# Editing a nanobody against a carrier domain-containing protein

Our target was a carrier domain-containing protein from Alphaproteobacteria: MTTTLDRICANPLILDLLGAPEAKPDPSLKLVEDFHLDSLDMVELAMALEEEFQVEIPDEDWENAADMSLTQVAELVDRRVAVEQAKVAARAEAVKGR

The starting nanobody, numbered sequentially like the target: QVQLQESGGGLVQAGGSLRLSCAASGSIGGIYGNGWYRQAPGKQRELVAHSFLFLADEYADSVKGRFTISRDNAKNTVYLQMNSLKPEDTAVYYCNAEEYVSPRRTDDYWGQGTQVTVSS

Modelled complex:
């Protein structure tokens, strides 16, 4: 079974941003404190996540980004995937109801 | 293209306060950072305050504890609250926005500046 965290850690752009090109990083490590991401790295991470998972992640969902671990990033992505899946389902039902 | 317009400058006595505003318009969706810079006559432009998405705000040592950068995202406006002003703070203040365009490409945008004069 492939988890959201597994997909994040398999994405080569994300691994490059984290400085972990070959190994699954420890998911308890923090984006800023442990991976030393700067502001531009955080923007690129957000964009890579939206591309990989085909979701929107509003800036307010990143409110405590400085303290986020990879596990918490995966949880954020799971929540946004659920939101997007609900939108797709609702739109498909509206089209059928025509 | 992003357009920035500063306001709120003026003449103030030492010890006083001003709040500068920087209203952004245009294609602002890629803005990930905002800053305030200042330039006194005969000197180079220097950073005063910087705010990036996701990270803590940064300040020049000379203004720490006196100045605060903030944002109102609903109004697309960045503020600089300036307290305990000193004659040394006299300068033209410029707002800046940084736009993420693509990997390894960012663009900078600048306002035209607003004069702050602090009299002793």
């Amino acid at each position: 079974m492939t988890t959201t965290l597994d997909r994040i850690c398999a994405n080569p752009l994300i691994l490059d941003l984290l400085g972990a090109p070959e190994a699954k990083p420890d998911p308890s490590l923090k984006l800023v404190e442990d991976f030393h991401l700067d502001s531009l790295d955080m923007v690129e991470l957000a964009m890579a996540l939206e591309e990989e998972f085909q979701v929107e992640i509003p800036d307010e969902d990143w409110e405590n980004a400085a303290d986020m671990s990879l596990t918490q990033v995966a949880e954020l992505v799971d929540r946004r995937v659920a939101v997007e899946q609900a939108k797709v389902a609702a739109r498909a039902e509206a089209v059928k109801g025509r | 293209q992003v357009q920035l317009q500063e306001s709120g400058g003026g003449l103030v006595q030492a010890g006083g306060s001003l709040r500068l505003s920087c209203a952004a318009s245009g294609s602002i969706g890629g803005i990930y950072g905002n800053g305030w810079y200042r330039q006194a006559p005969g000197k180079q432009r220097e950073l005063v305050a910087h705010s990036f998405l996701f990270l803590a705000d940064e300040y020049a040592d000379s203004v720490k504890g006196r100045f605060t950068i903030s944002r109102d995202n609903a109004k697309n406006t960045v503020y600089l609250q300036m307290n305990s002003l000193k004659p040394e703070d006299t300068a033209v203040y410029y707002c800046n926005a940084e736009e993420y365009v693509s990997p390894r490409r960012t663009d900078d945008y600048w306002g035209q500046g607003t004069q702050v004069t602090v009299s002793s």

All structures and binding effects here were computed rather than measured, and they may be mistaken.

## Y100F

The prediction marked Y100F as probably a worse binder than the start. This edit removed the hydroxyl from Tyr100, in the binder's CDR3. Neither version settled into a reliable pose, so contacts could not tell us why. The starting sequence remained the current lead.

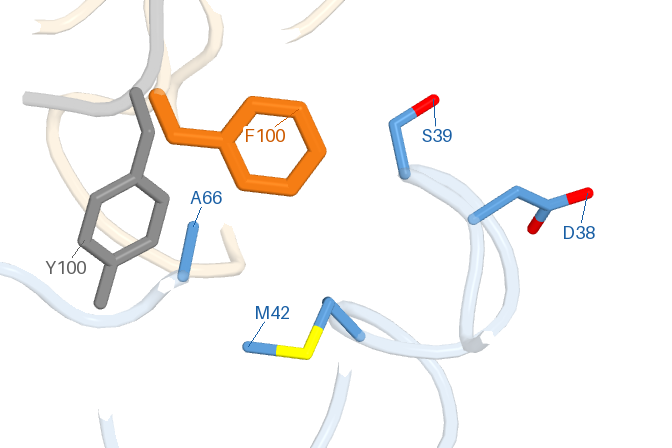
Y100F, with the old binder laid onto the new pose: the old side chain is gray, the new one orange, and target residues Asp38, Ser39, Met42 and Ala66 blue. The close-ups each come from a single predicted structure, whose polar contacts are dashed; the text counts only contacts that most of the models share.

## Y32F+L55F+T106S

When Y32F+L55F+T106S was applied, binding was predicted to strengthen. Now we had a credible pose to look at. In CDR1, Phe32 packed against the target's Ser39 and Val43. In CDR2, Phe55 lay across the target's Val32, Asp38, Ser39, Met42 and Ala66, while Ser106 in CDR3 only grazed its Leu40.

Phenyl rings suit such a largely nonpolar surface, but the edits arrived together, so none could take the credit alone. This mutant became the current lead.

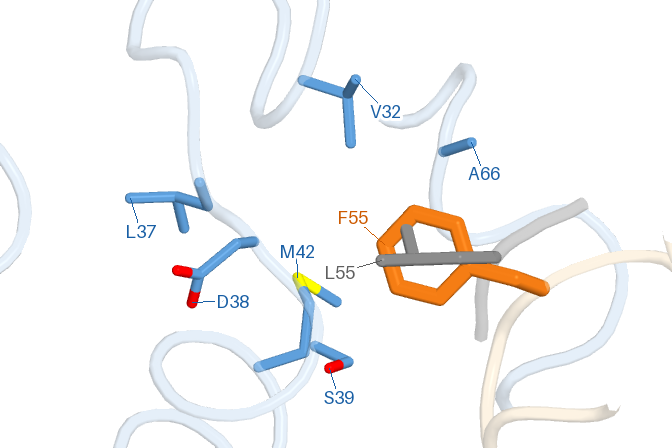
L55F beside target residues Val32, Asp38, Ser39, Met42 and Ala66.

## R104I

The predicted effect of R104I on binding was severely detrimental. Arg104, in CDR3, had formed a salt bridge with the target's Asp16 and a backbone hydrogen bond to its Glu44. With isoleucine there, no dependable pose remained. A hydrocarbon side chain cannot pair with a carboxylate, so we could infer that the arginine helped anchor the loop. Arg104 stayed.

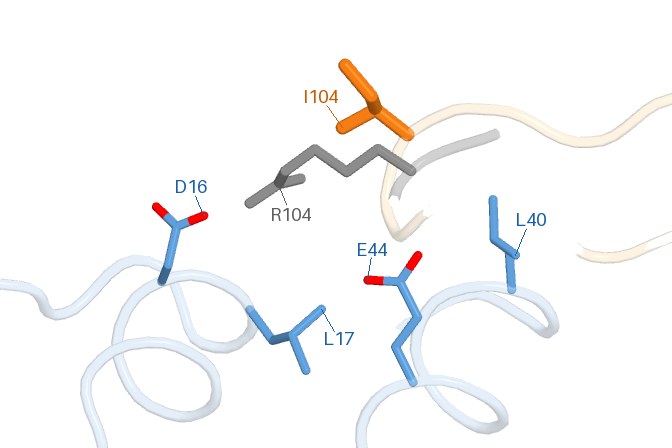
R104I laid onto the earlier design's pose, near target residues Asp16, Leu40 and Glu44.

## G30L

In summary, G30L was a predicted improvement. Gly30 in CDR1 had made no lasting contact, and leucine just brushed the target's Val43. That touch seems too light to explain the gain fully. Replacing a flexible glycine may also have steadied the loop. Leu30 joined the current lead.

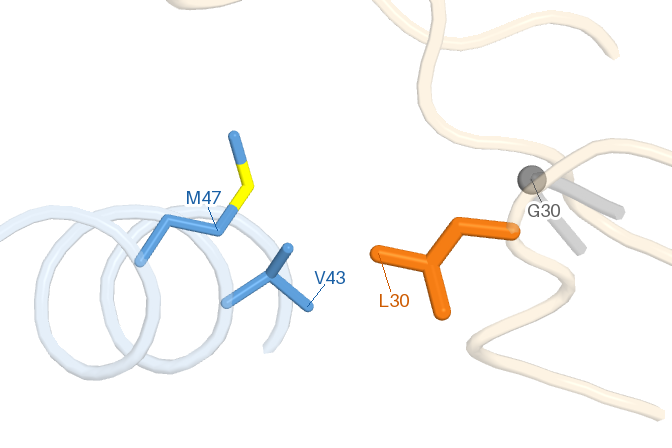
G30L near target residues Val43 and Met47.

## F54M+F55L

F54M+F55L came out of the prediction as probably a worse binder. Look at these CDR2 neighbors separately. Met54 covered the target's Met42, Val43 and Trp62, just as Phe54 had. Leu55, however, kept only Ser39 from the broad patch under Phe55. The contacts pointed toward the smaller side chain at 55, though the pair could not prove it. We carried neither edit forward.

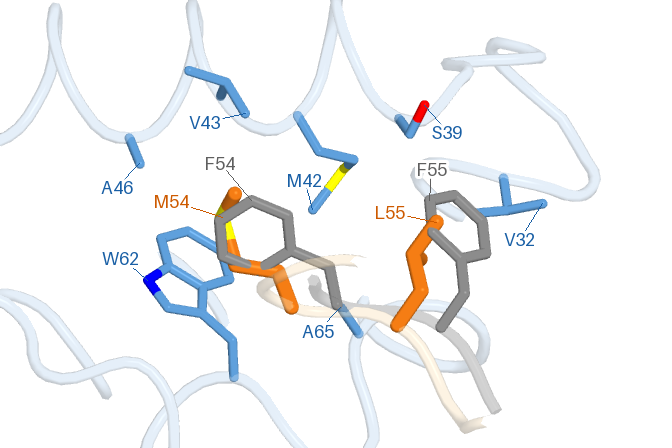
F54M+F55L among target residues Val32, Ser39, Met42, Val43 and Trp62.

## P103L+R105P

With P103L+R105P applied, binding was expected to weaken sharply. In CDR3, Pro103 had only skimmed the target's Glu44, and Arg105 its Leu40, yet the mutant had no convincing pose. Proline restricts the backbone, so moving it from one side of Arg104 to the other may have reshaped the loop around that anchor. The current lead stood.

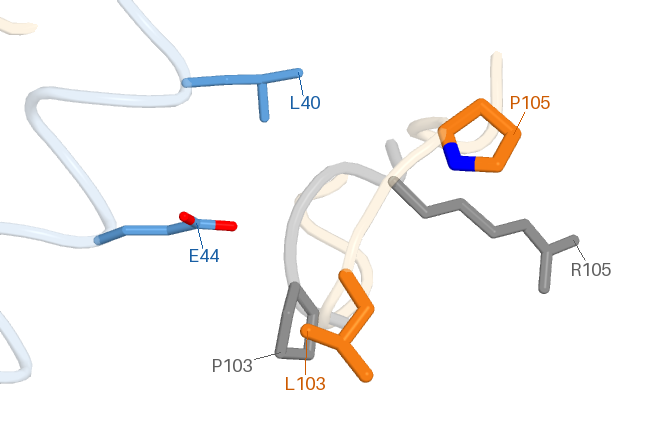
P103L+R105P near target residues Leu40 and Glu44.

## F54W+F55L+S102D

The computed effect of F54W+F55L+S102D was strongly unfavorable, and the pose became uncertain. Tryptophan may have been too bulky where Phe54 met the target's Met42, Val43 and Trp62. Leucine again removed the ring at 55. And in CDR3, aspartate put a negative charge where Ser102 had lightly touched the target's Glu44. Any of these could have hurt, and all were dropped.

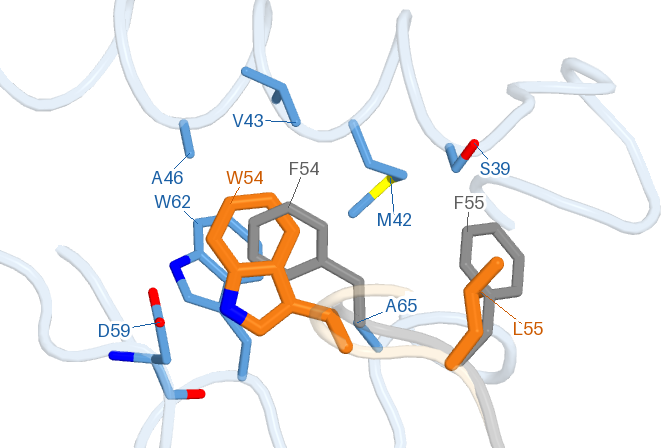
F54W+F55L laid onto the earlier design's pose, near target residues Ser39, Met42, Val43 and Trp62.

## L53Q+S102Y

On balance, L53Q+S102Y was a predicted setback. Leu53 in CDR2 had rested against the target's Asp59, and glutamine kept that packing while adding a hydrogen bond. Tyr102 lost the serine's faint touch on the target's Glu44. Elsewhere, the binder's Phe54 reached Ala65, and its Tyr100 hydrogen-bonded to Glu44.

So why the decline? The contacts did not explain it, although polar groups give up bonds to water when they bind, and new hydrogen bonds need not be a net gain. We kept the current lead.

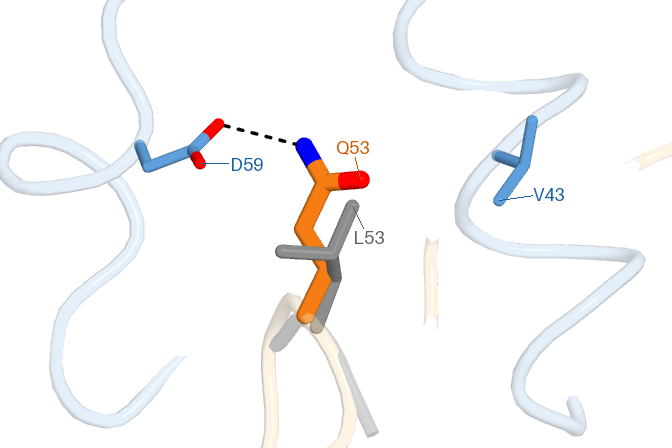
L53Q near target residues Val43 and Asp59.

## L30Q+F32K+S102D

The prediction labeled L30Q+F32K+S102D as probably a much worse binder. In the current lead, Phe32 sat on the target's Ser39, Leu40 and Val43, with Leu30 at the edge of Val43. The mutant offered that mostly greasy surface an amide and a charge, and again placed aspartate near the target's Glu44. No trustworthy pose emerged. Either mismatch was a plausible cause, and the edits were discarded.

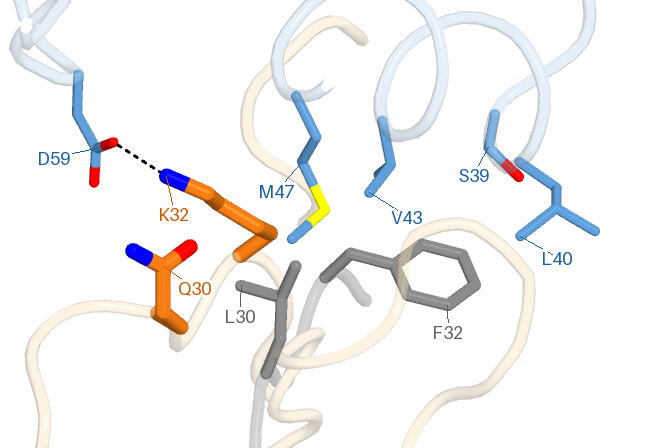
L30Q+F32K near target residues Ser39, Leu40, Val43 and Met47.

## L53T

Once L53T was applied, the hold on the target was predicted to weaken greatly. Leu53 had packed on the target's Asp59, and with threonine the pose could no longer be placed with confidence. Remember that the mutant carrying glutamine here had kept its pose, so polarity alone was an unlikely cause. Threonine is shorter and branches next to the backbone, which may have cost reach or disturbed CDR2. Leu53 stayed.

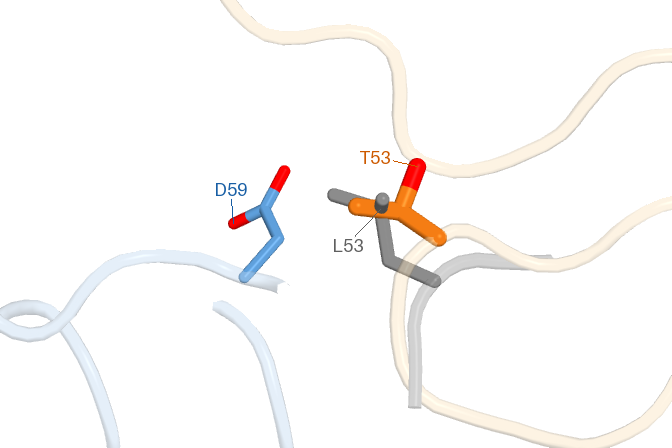
L53T laid onto the earlier design's pose, beside target residue Asp59.

## Y100F+S102T

The modelled effect of Y100F+S102T on binding was highly detrimental. Tyr100 had spanned the target's Leu40, Val43, Glu44 and Met47, all on a helix. Phenylalanine lost Val43, and Thr102 gave up the serine's slight contact with Glu44. Those were small changes for so large a drop. Still, Y100F alone had also fared worse in the starting design, which hinted that the hydroxyl mattered. Neither edit was kept.

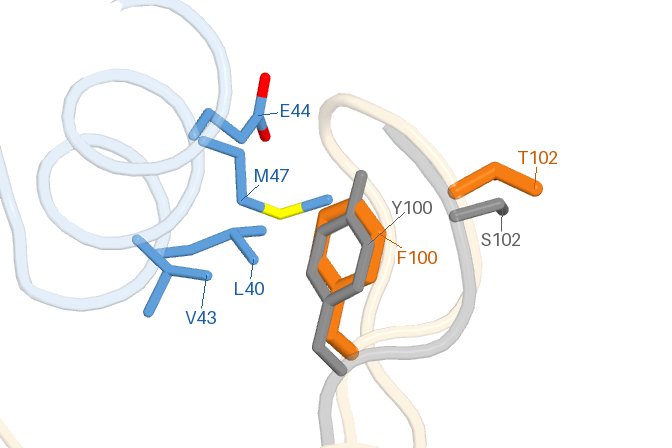
Y100F+S102T against target residues Leu40, Val43, Glu44 and Met47.

## F54M+P103R

Taken together, F54M+P103R was a predicted improvement. Met54 retained the packing on the target's Met42, Val43 and Trp62, added Ala46, and made a backbone-to-backbone hydrogen bond with Ala65. Where Pro103 had hardly met the target, Arg103 packed on Glu44 and formed a salt bridge with Asp16.

The neighbors shifted too. The binder's Phe55 traded Asp38 for Ala65, its Ala56 gained a backbone hydrogen bond to Asn64 in a target loop, and its Ser106 settled onto Leu40. A flexible methionine may have let CDR2 seat more closely while arginine complemented the acidic patch, but we could not divide the credit. This mutant became the current lead.

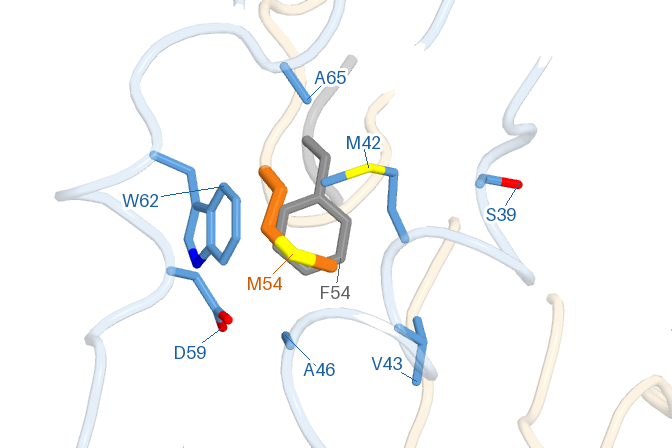
F54M among target residues Met42, Val43, Ala46, Trp62 and Ala65.

## R103Y

The prediction put R103Y down as probably a neutral change. Tyrosine replaced the salt bridge to the target's Asp16 with a hydrogen bond, kept the packing on Glu44 and reached Leu13. The binder's Tyr100 also gained a hydrogen bond to Glu44. Apparently position 103 could do without a charge, given a large side chain able to donate a hydrogen bond. With no clear gain, Arg103 remained.

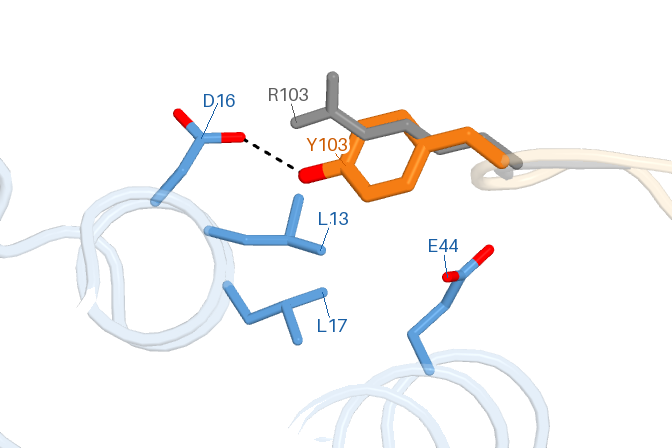
R103Y near target residues Leu13, Asp16 and Glu44.

## R103P+R104G

When R103P+R104G was introduced, binding was expected to become far weaker. Neither CDR3 position now paired with the target's Asp16. Pro103 merely grazed Glu44, and the binder's Phe55 slipped from Ala65 back to Asp38. Notice that Gly104 still made the backbone hydrogen bond to Glu44, which suggested that this bond could not substitute for the charged side chains. We kept both arginines.

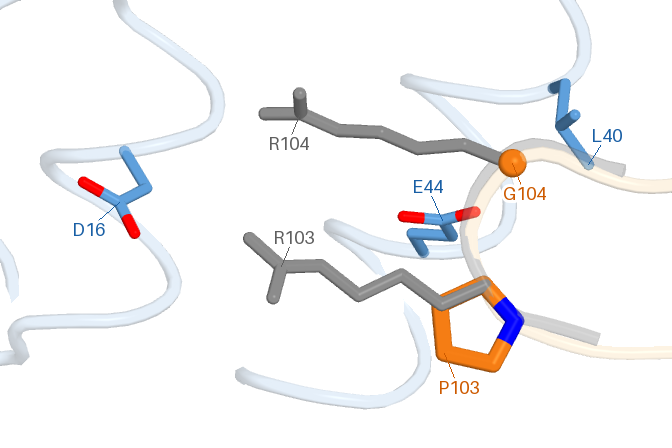
R103P+R104G near target residues Asp16, Leu40 and Glu44.

## M54F+R103P+D108N

The predicted effect of M54F+R103P+D108N was unfavorable. This mutant essentially restored the previous lead. Phe54 lost the target's Ala46 and the backbone bond to Ala65, Pro103 could not pair with Asp16, and the contacts gained by the binder's Phe55, Ala56 and Ser106 disappeared. Position 108 in CDR3 stayed clear of the target as either residue, so the reversions were the likelier cause. The current lead was unchanged.

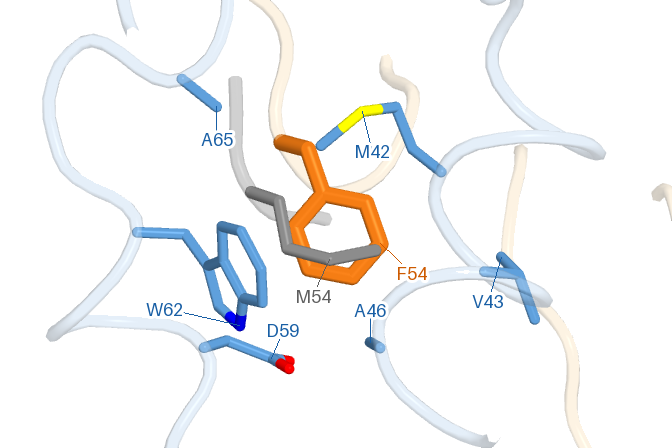
M54F among target residues Met42, Val43, Ala46, Trp62 and Ala65.

## L30Y+R104K+S106Y

In sum, L30Y+R104K+S106Y was a major predicted setback. Tyr30 packed more fully on the target's Val43 than leucine had, while Tyr106 made less contact with Leu40 than the little serine. Lys104 kept the backbone bond to Glu44 but lost the salt bridge to Asp16, despite its positive charge. Arginine's longer reach and broad guanidinium group may have been what counted, although this mutant did not isolate that edit. We retained none of it.

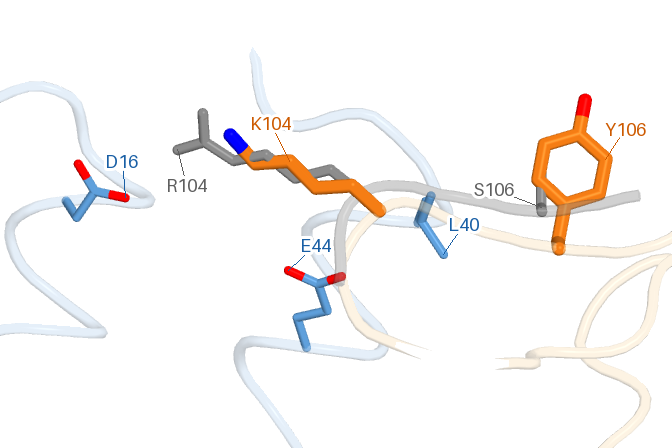
R104K+S106Y near target residues Asp16, Leu40 and Glu44.

## A56G+R103P

A56G+R103P was flagged in the prediction as probably a far worse binder. Ala56 in CDR2 had packed and hydrogen-bonded against the target's Asn64, and Arg103 had paired with its Asp16. Without them, there was no reliable pose. Earlier designs had held a pose with Pro103, so glycine plausibly contributed by removing a methyl group and loosening CDR2. Both edits were set aside.

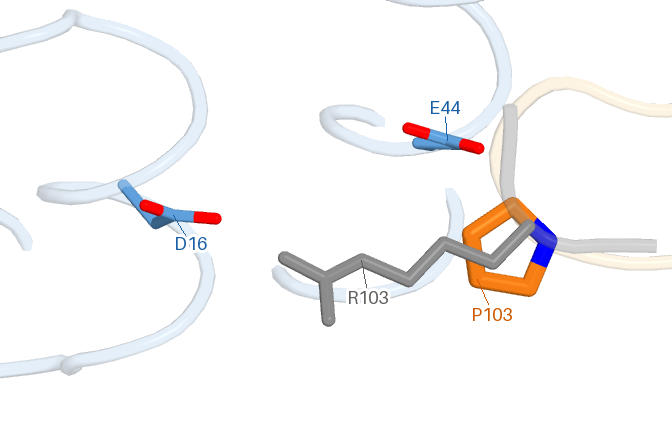
R103P near target residues Asp16 and Glu44.

## F52I+A56Y+R103Y

With F52I+A56Y+R103Y in place, binding was predicted to weaken substantially. Tyr103 made the same contacts as when it had been neutral on its own, which turned suspicion toward CDR2. Ile52 still met the target's Ser39, as Phe52 had, but Tyr56 lost Asn64 and only brushed Glu63.

The binder's Leu53 also left Asp59, and its Met54 left Met42 and Val43. New contacts from Phe55 to the target's Trp62, and from Arg104 to the backbone of Asp16, did not compensate. Perhaps the bulky tyrosine at 56 displaced the loop. The current lead stayed.

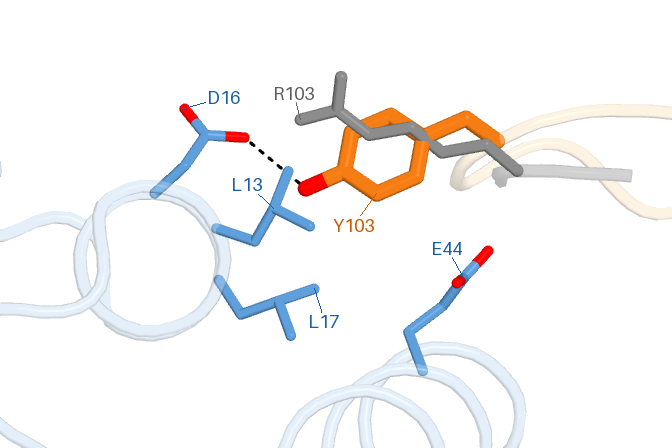
R103Y near target residues Leu13, Asp16 and Glu44.

## F55W

The computed effect of F55W on binding was sharply detrimental. Tryptophan covered the same target residues as phenylalanine: Val32, Ser39, Met42, Ala65 and Ala66. The differences lay around it. The binder's Phe52 gained Met42 and Val43, but Ala56 lost its backbone bond to Asn64, and Tyr100 lost Val43. The larger ring seemed to fit only by shifting its neighbors, so Phe55 stayed.

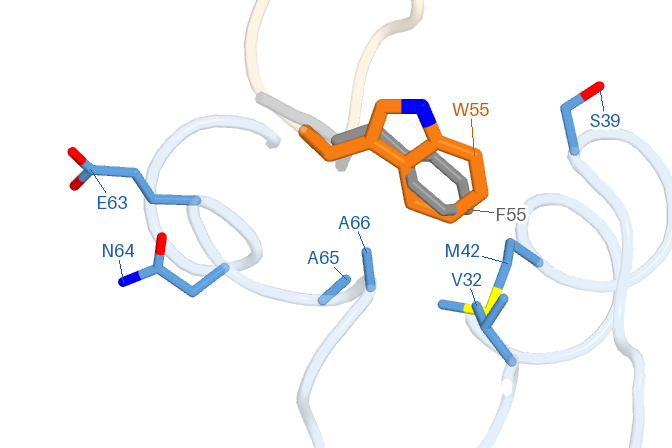
F55W among target residues Val32, Ser39, Met42, Asn64, Ala65 and Ala66.

## The resulting design and what the predictions favored

The best design overall came from the F54M+P103R step, and differed from the start by G30L+Y32F+F54M+L55F+P103R+T106S. It was predicted to bind far better than the start, with moderate confidence in its interface.

Its sequence was: QVQLQESGGGLVQAGGSLRLSCAASGSIGLIFGNGWYRQAPGKQRELVAHSFLMFADEYADSVKGRFTISRDNAKNTVYLQMNSLKPEDTAVYYCNAEEYVSRRRSDDYWGQGTQVTVSS

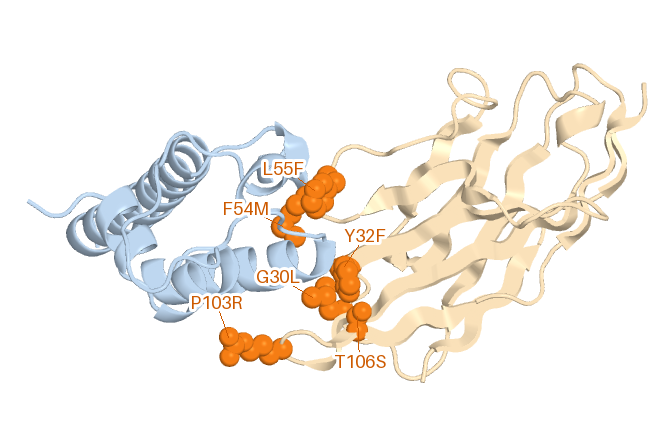
The whole final complex, with the target pale blue, the binder pale orange and side chains that differ from the start as orange spheres.

So what did this target want? The predictions favored nonpolar cover over its helical surface from Ser39 to Met47. On the binder, that meant Phe32, a flexible Met54 reaching toward the target's Trp62, Phe55 and Tyr100 with its hydroxyl. Around them, the favored designs kept Leu30, Phe52, Leu53 against the target's Asp59, and small side chains at 56 and 106.

At the target's acidic Asp16 and Glu44, the predictions favored arginine at binder position 104, and either arginine or tyrosine at 103.

They argued against threonine at 53, isoleucine at 104 and tryptophan at 55, each tested alone. More tentatively, because these came in combinations, they disfavored polar replacements in CDR1, aspartate at 102, leucine at 55, glycine or tyrosine at 56, and lysine or glycine at 104. Throughout, an added contact was no guarantee of better predicted binding, and it mattered whether the neighboring residues kept theirs.